The target was a bacterial lipocalin-like domain-containing protein.

Target sequence: MKKKMLAATLLMGLLAACGGNSASIVGSWVEPVPGLEGQVQGIKMEEGGVASSVNMATLVYESWKQEGTKLILTGKSIGNGQTIEFVDTMDIKRLTADSLVLDNQGMEIRYAKQK

Starting nanobody, with positions counted sequentially along the chain: DVQLVESGGGLVQPGGSLRLSCAYSGSISDFNFNDWYRQAPGKERELVAGILRRAGSYADSTNYADSVKGRFTISRDSAKNTVYLQMNSLKPEDTAVYYCNAVRIKPPRIEYYWGQGTQVTVSS

Predicted starting complex, target first:
Amino acid sequence: MKKKMLAATLLMGLLAACGGNSASIVGSWVEPVPGLEGQVQGIKMEEGGVASSVNMATLVYESWKQEGTKLILTGKSIGNGQTIEFVDTMDIKRLTADSLVLDNQGMEIRYAKQK
Amino acid sequence: DVQLVESGGGLVQPGGSLRLSCAYSGSISDFNFNDWYRQAPGKERELVAGILRRAGSYADSTNYADSVKGRFTISRDSAKNTVYLQMNSLKPEDTAVYYCNAVRIKPPRIEYYWGQGTQVTVSS
Repeated sequence: MKKKMLAATLLMGLLAACGGNSASIVGSWVEPVPGLEGQVQGIKMEEGGVASSVNMATLVYESWKQEGTKLILTGKSIGNGQTIEFVDTMDIKRLTADSLVLDNQGMEIRYAKQK
Repeated sequence: DVQLVESGGGLVQPGGSLRLSCAYSGSISDFNFNDWYRQAPGKERELVAGILRRAGSYADSTNYADSVKGRFTISRDSAKNTVYLQMNSLKPEDTAVYYCNAVRIKPPRIEYYWGQGTQVTVSS
């Protein structure tokens, strides 16, 4: 509880700033659209919590937040003159520099990072 | 797991008509969109016509590719779990494999389901 706490606090601050034990979820994450060769769909997550959809005109993401292993997405479902706002909470099963696996109530979706 | 089966394709002369059917193995009301696509040889698959299913509304919303507007009509019969494409005033350019497609919004993705296709050939 002595002088070592001050040194550990500073080292902890530097380690927290480095944060290098996990890949960032920031990026465009895509999967193939079945039956439409060469087309992808997915989610773009930007610094500061802004989200947007990749090639999904009727499922429009607006914001994201990561809380531990949870990804919270907000957006709108748009169709037939109606707009329905929603919040989805998903589990992050895998996150690497080039791979993101989400689980939504037992449905796993595997994304690759778009360059 | 839904299966889609197309029928009603065939050979027809220019100016003729065909009616395509797409039978669903499950309820078509489980899907947000019920669509027809086509793929001509050497071309990419393209949207032809679609129905957006509306809950609690007067009627479904429909849309068409510009190349078929006024000639093709999409409709559905929910009791029979079947989607139809009435094709009138057919042209050689309409020659393609026609695929029915069902689309469901299931966050975080849009789910696409396809039939195996039915050939339409328009030739004199």

All structures and effects described here came from computation, and none was measured in an experiment.

Round 1 changed I to L at position 110, in the binder's CDR3. I110 had packed against the target's M56 and L59 while its backbone formed a hydrogen bond to Q41. The modelled interface improved, and the edit was carried forward. L110 kept the hydrogen bond and the contact with M56 but no longer touched L59. Leucine branches farther from the backbone than isoleucine and may have fitted more comfortably beside the methionine, although the contacts alone did not explain the gain.

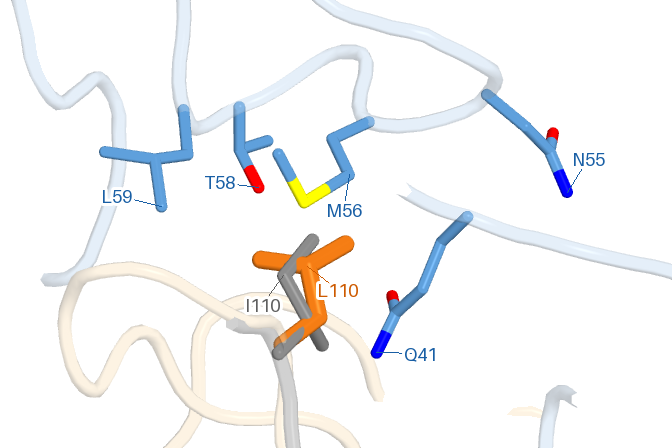
I to L at position 110, with the old side chain in gray, the new one in orange and the target's Q41, N55, M56, T58 and L59 in blue. In every panel, a dashed line is a polar contact in that particular model; the text goes by what most predictions agree on, which may be fewer bonds.

In round 2, the edit was R to N at position 109, also in CDR3. The arginine had formed a salt bridge with the target's E31 and lain against its I109, both strand residues. The variant ranked far worse than the best design so far and was dropped. It could not be placed on the target with confidence. Asparagine is short and neutral, so it probably supplied neither the charge to pair with E31 nor the reach to cover the isoleucine.

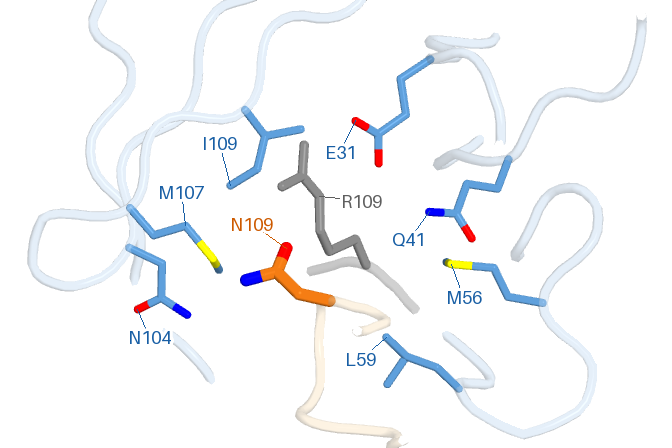
R to N at position 109, overlaid on the earlier design's pose, with target residues including E31 and I109.

Round 3 moved to CDR2 with L to Q at position 52, where the leucine had made no consistent contact with the target. The edit was computed to be favorable and joined L110 in the best design so far. Q52 had no lasting target contact either, though the binder's Y112 now packed against the target's P34. A polar side chain here may have altered how the nearby loops settled, but any such effect was indirect and the cause remained uncertain.

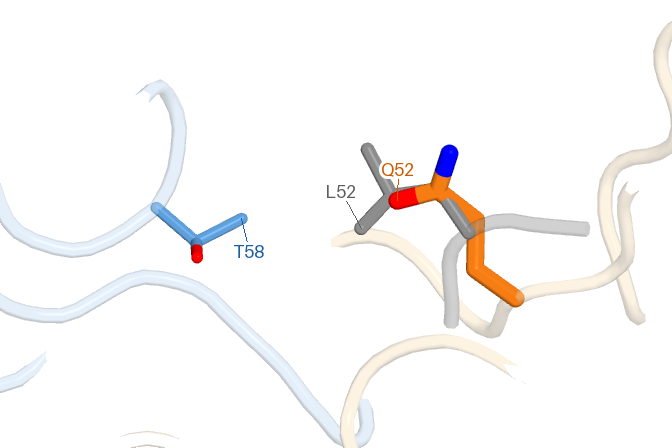
L to Q at position 52, shown with the target's T58.

Round 4 tried K to R at position 106, a CDR3 residue that had rested against the target's M107. The ranking stayed about level, and lysine was retained. R106 touched the same methionine, probably because both side chains offer a long aliphatic stem. Elsewhere, the binder's R45 gained a hydrogen bond to the backbone of the target's G35, while binder I105 lost contact with target S77 and binder Y112 with target P34.

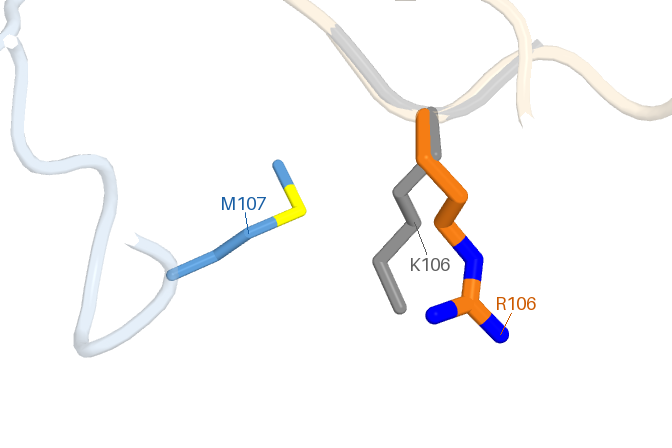
K to R at position 106, beside the target's M107.

CDR1 was edited in round 5, with F to Y at position 33. The phenylalanine had packed against T58 in a target loop. The modelled interface was essentially unchanged, so the edit was not adopted. Y33 still met T58, and the binder's Y112 slipped away from the target's P34. The ring seemed to serve as before, with no evident benefit from the added hydroxyl.

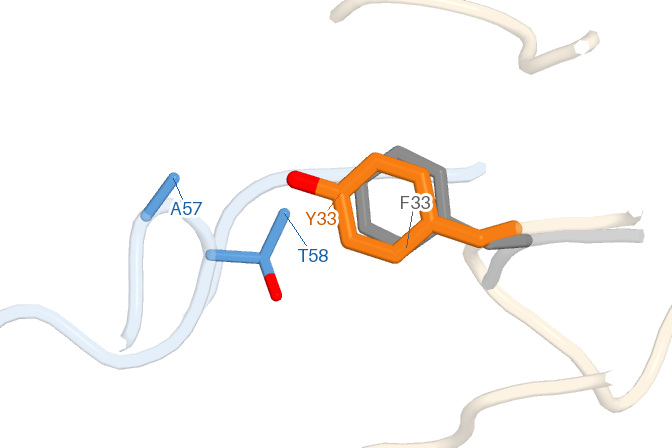
F to Y at position 33, with the target's A57 and T58.

Round 6 made the edit R to K at position 53, in CDR2. In the best design so far, R53 lay against the target's N80, and its backbone was hydrogen bonded to the backbone of N80 and G81. The variant ranked about the same and was set aside. K53 only grazed N80, while the hydrogen bond from the binder's R45 to the target's G35 backbone appeared again. Either that bond offset the loss, or the arginine's hold on this loop had contributed little.

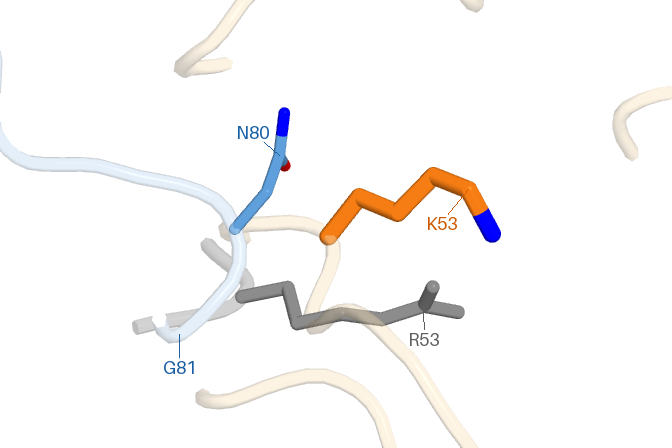
R to K at position 53, near the target's N80 and G81.

Round 7 returned to CDR3 for Y to D at position 112. The tyrosine had covered V33 and P34, nonpolar residues in a target loop. The modelled interface deteriorated sharply, and tyrosine stayed. No reliable pose emerged for the variant. Aspartate removed a broad ring and would have brought a charge close to a hydrophobic surface, where shedding water is costly. Either change could have accounted for the result.

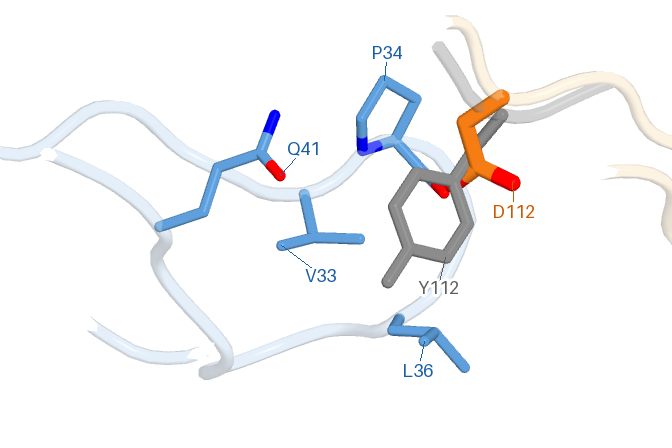
Y to D at position 112, superposed on the earlier design's pose, with the target's V33, P34, L36 and Q41.

In round 8, the edit was F to T at position 33, replacing the binder ring that touched the target's T58. It was expected neither to help nor to hurt, and was not kept. The smaller T33 made no persistent contact with the target. Since both keeping a ring and removing it left the ranking level, packing from this position appeared dispensable.

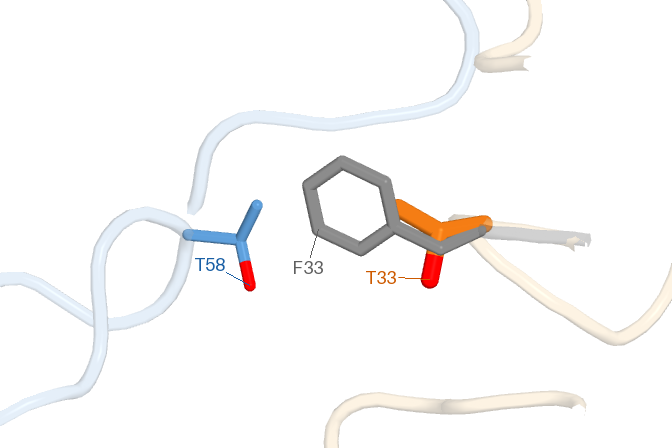
F to T at position 33, shown with the target's T58.

Round 9 tested R to H at position 53, where the arginine had packed on the target's N80 and bonded through its backbone to N80 and G81. The variant ranked neither higher nor lower to any clear degree, so R53 remained. H53 merely brushed N80. Histidine is shorter and mostly uncharged at neutral pH, which suggested that neither length nor positive charge was needed here.

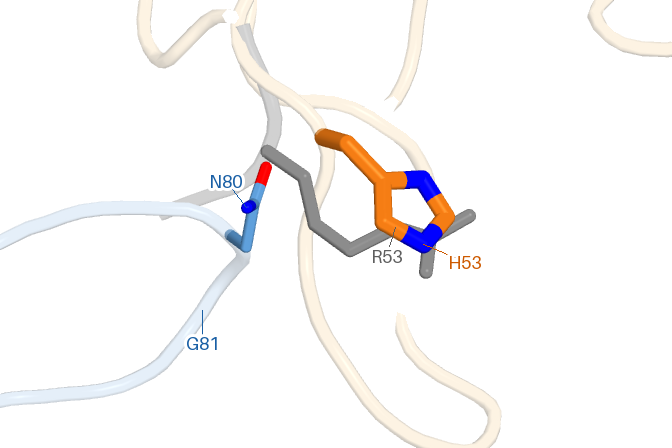
R to H at position 53, with the target's N80 and G81.

Round 10 introduced I to F at position 105 in CDR3. The isoleucine had nestled against the target's T58, L59 and S77. This edit was computed to be unfavorable and was discarded. F105 still reached L59 and S77 but lost T58, and the binder's Y112 lost the target's P34. The ring was probably too bulky or too flat for the space, so added hydrophobic surface did not translate into a better fit.

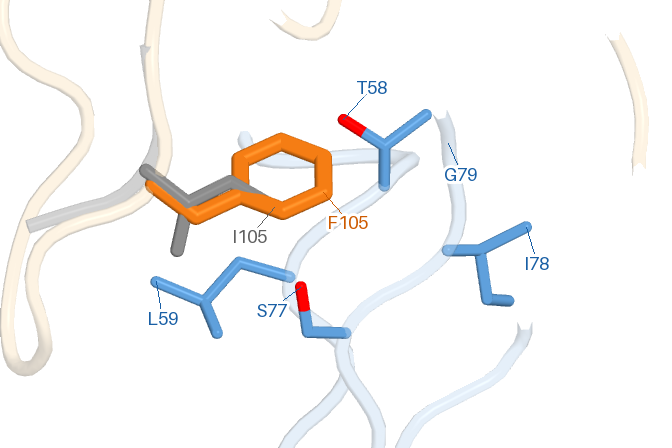
I to F at position 105, among the target's T58, L59, S77, I78 and G79.

The edit in round 11 was P to W at position 108. This CDR3 proline had sat against M90 and I109 on the target's strands. The design ranked much lower, and proline was retained. Its placement on the target was too uncertain to assign contacts. Tryptophan may have been too large for this nonpolar site, and removing proline may also have loosened the loop next to the binder's R109. This one variant could not separate those explanations.

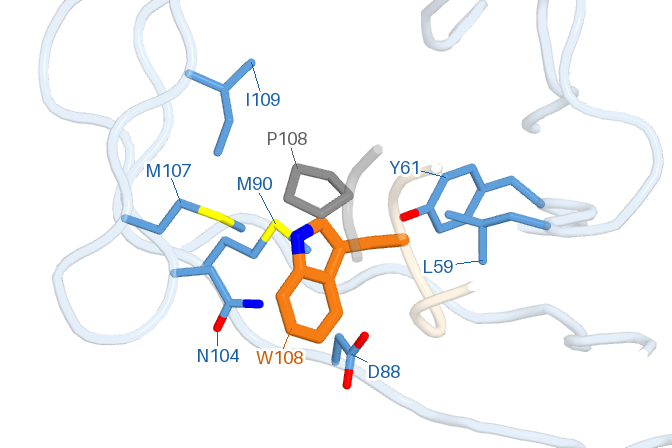
P to W at position 108, laid over the earlier design's pose, with target residues including L59, Y61, M90 and I109.

Round 12 changed R to E at position 109, the binder residue that paired with the target's E31 and packed on its I109. The edit was expected to hurt badly and was rejected. The prediction gave no dependable pose. Glutamate would have faced E31 with a like charge, but neutral asparagine had also fared poorly, so losing arginine's interactions may have been enough even without repulsion.

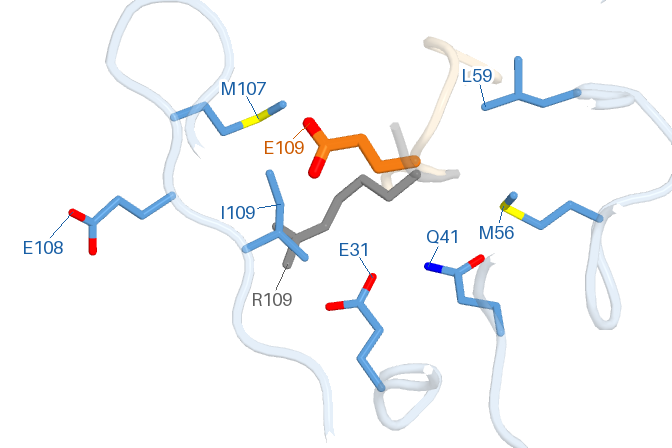
R to E at position 109, placed on the earlier design's pose, with target residues including E31 and I109.

Round 13 tried I to P at position 105, again replacing the binder side chain that met the target's T58, L59 and S77. The modelled interface held roughly steady, and the edit was not carried forward. P105 touched only L59. Because proline gave up T58 without penalty, the same loss was unlikely to explain the phenylalanine result. A compact nonpolar residue against L59 seemed sufficient, leaving bulk as the likelier problem with the ring.

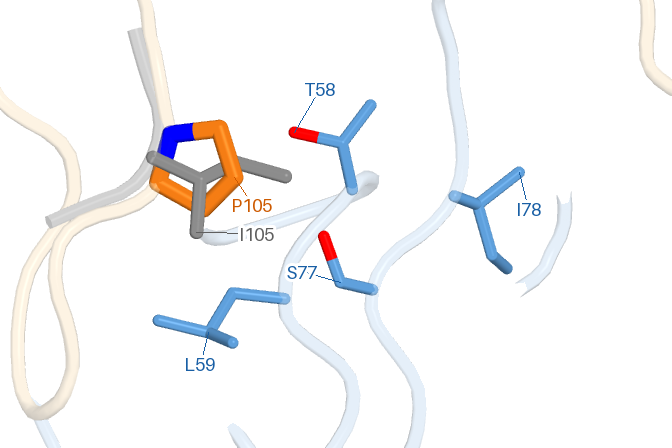
I to P at position 105, with the target's T58, L59, S77 and I78.

In round 14, the edit was R to L at position 109, where arginine had engaged the target's E31 and I109. The variant ranked far below the best design so far and went no further. Once more there was no trustworthy pose. Leucine could in principle have packed against isoleucine, but it offered nothing to the carboxylate. Polar, acidic and hydrophobic replacements had now fared alike, pointing to a need for a long, positively charged side chain.

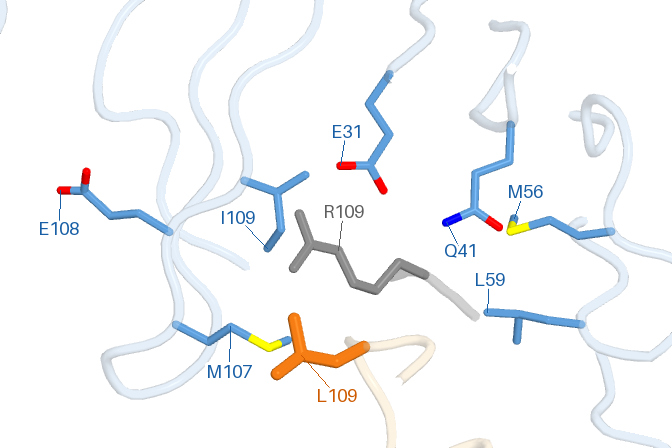
R to L at position 109, overlaid on the earlier design's pose, with target residues including E31 and I109.

Round 15 reversed a charge with K to E at position 106, where the binder's lysine had leaned on the target's M107. The effect was computed to be about neutral, and lysine stayed. E106 made only glancing contact with M107, and the binder's Y112 no longer packed on the target's P34. With lysine, arginine and glutamate ranking similarly, charge seemed to matter little here, plausibly because the side chain's tip remained in solvent.

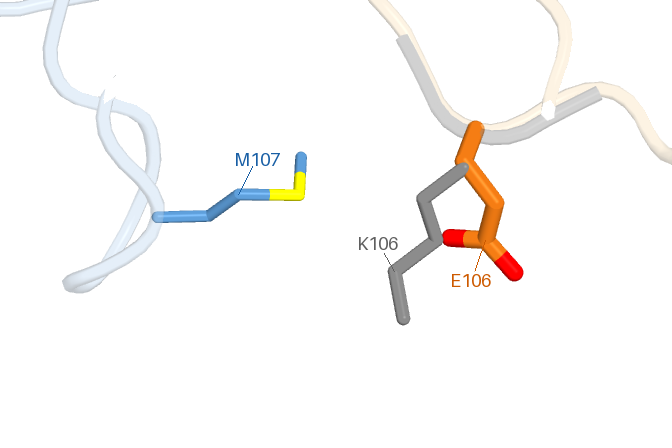
K to E at position 106, beside the target's M107.

Round 16 made the edit R to Q at position 53, whose arginine had packing and backbone contacts with the target's N80–G81 loop. The ranking hardly moved, and the edit was left out. Q53 touched N80 and G81 only lightly, and the contact between binder Y112 and target P34 lapsed. Like lysine and histidine, glutamine loosened the contact with this loop at no evident cost, suggesting that it was a secondary part of the interface.

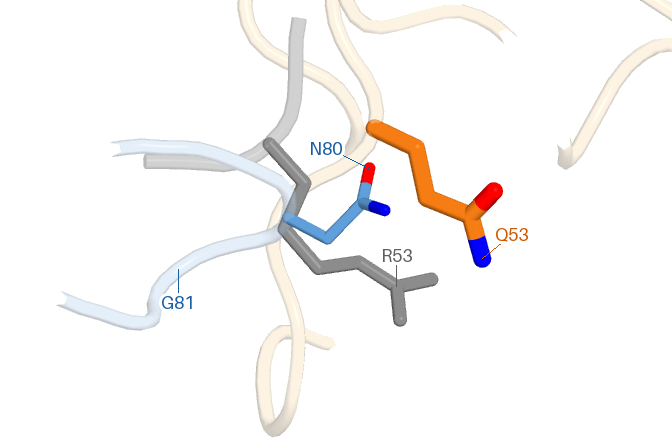
R to Q at position 53, near the target's N80 and G81.

The best design overall came from round 3 and carried I to L at position 110 and L to Q at position 52. It ranked far better than the starting nanobody, and its interface was predicted with confidence.

Final sequence: DVQLVESGGGLVQPGGSLRLSCAYSGSISDFNFNDWYRQAPGKERELVAGIQRRAGSYADSTNYADSVKGRFTISRDSAKNTVYLQMNSLKPEDTAVYYCNAVRIKPPRLEYYWGQGTQVTVSS

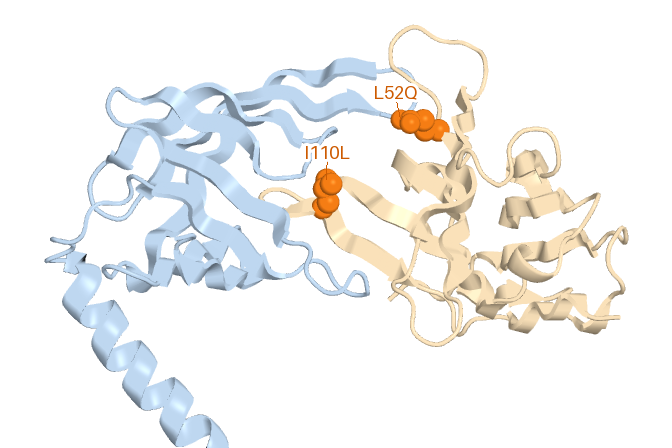
The whole final complex, with the target in pale blue, the binder in pale orange and the side chains that differ from the start as orange spheres.

For this target, the predictions favored an interface carried mainly by CDR3. They called for arginine at binder position 109 to pair with the target's E31, proline at 108 against the target's M90 and I109, and tyrosine at 112 over its V33 and P34. The last two preferences each rested on a single drastic replacement. Leucine was preferred to isoleucine at 110 beside the target's M56, a compact nonpolar residue suited 105 against its L59, and glutamine was favored over leucine at 52 without steady target contact.

Other modelled contacts went untested. The binder's P107 packed on the target's L59 and made a backbone hydrogen bond to N104, while framework residues Y37, R45 and W114 gathered around the target's L36. The binder's S29, A55 and G56 met the target's N80–Q82 stretch.

Binder positions 33, 53 and 106 tolerated every replacement tried, but gained from none. The edits that the predictions argued against were removing the positive charge at 109, placing a bulky aromatic ring at 105 or 108, and putting an acidic residue at 112.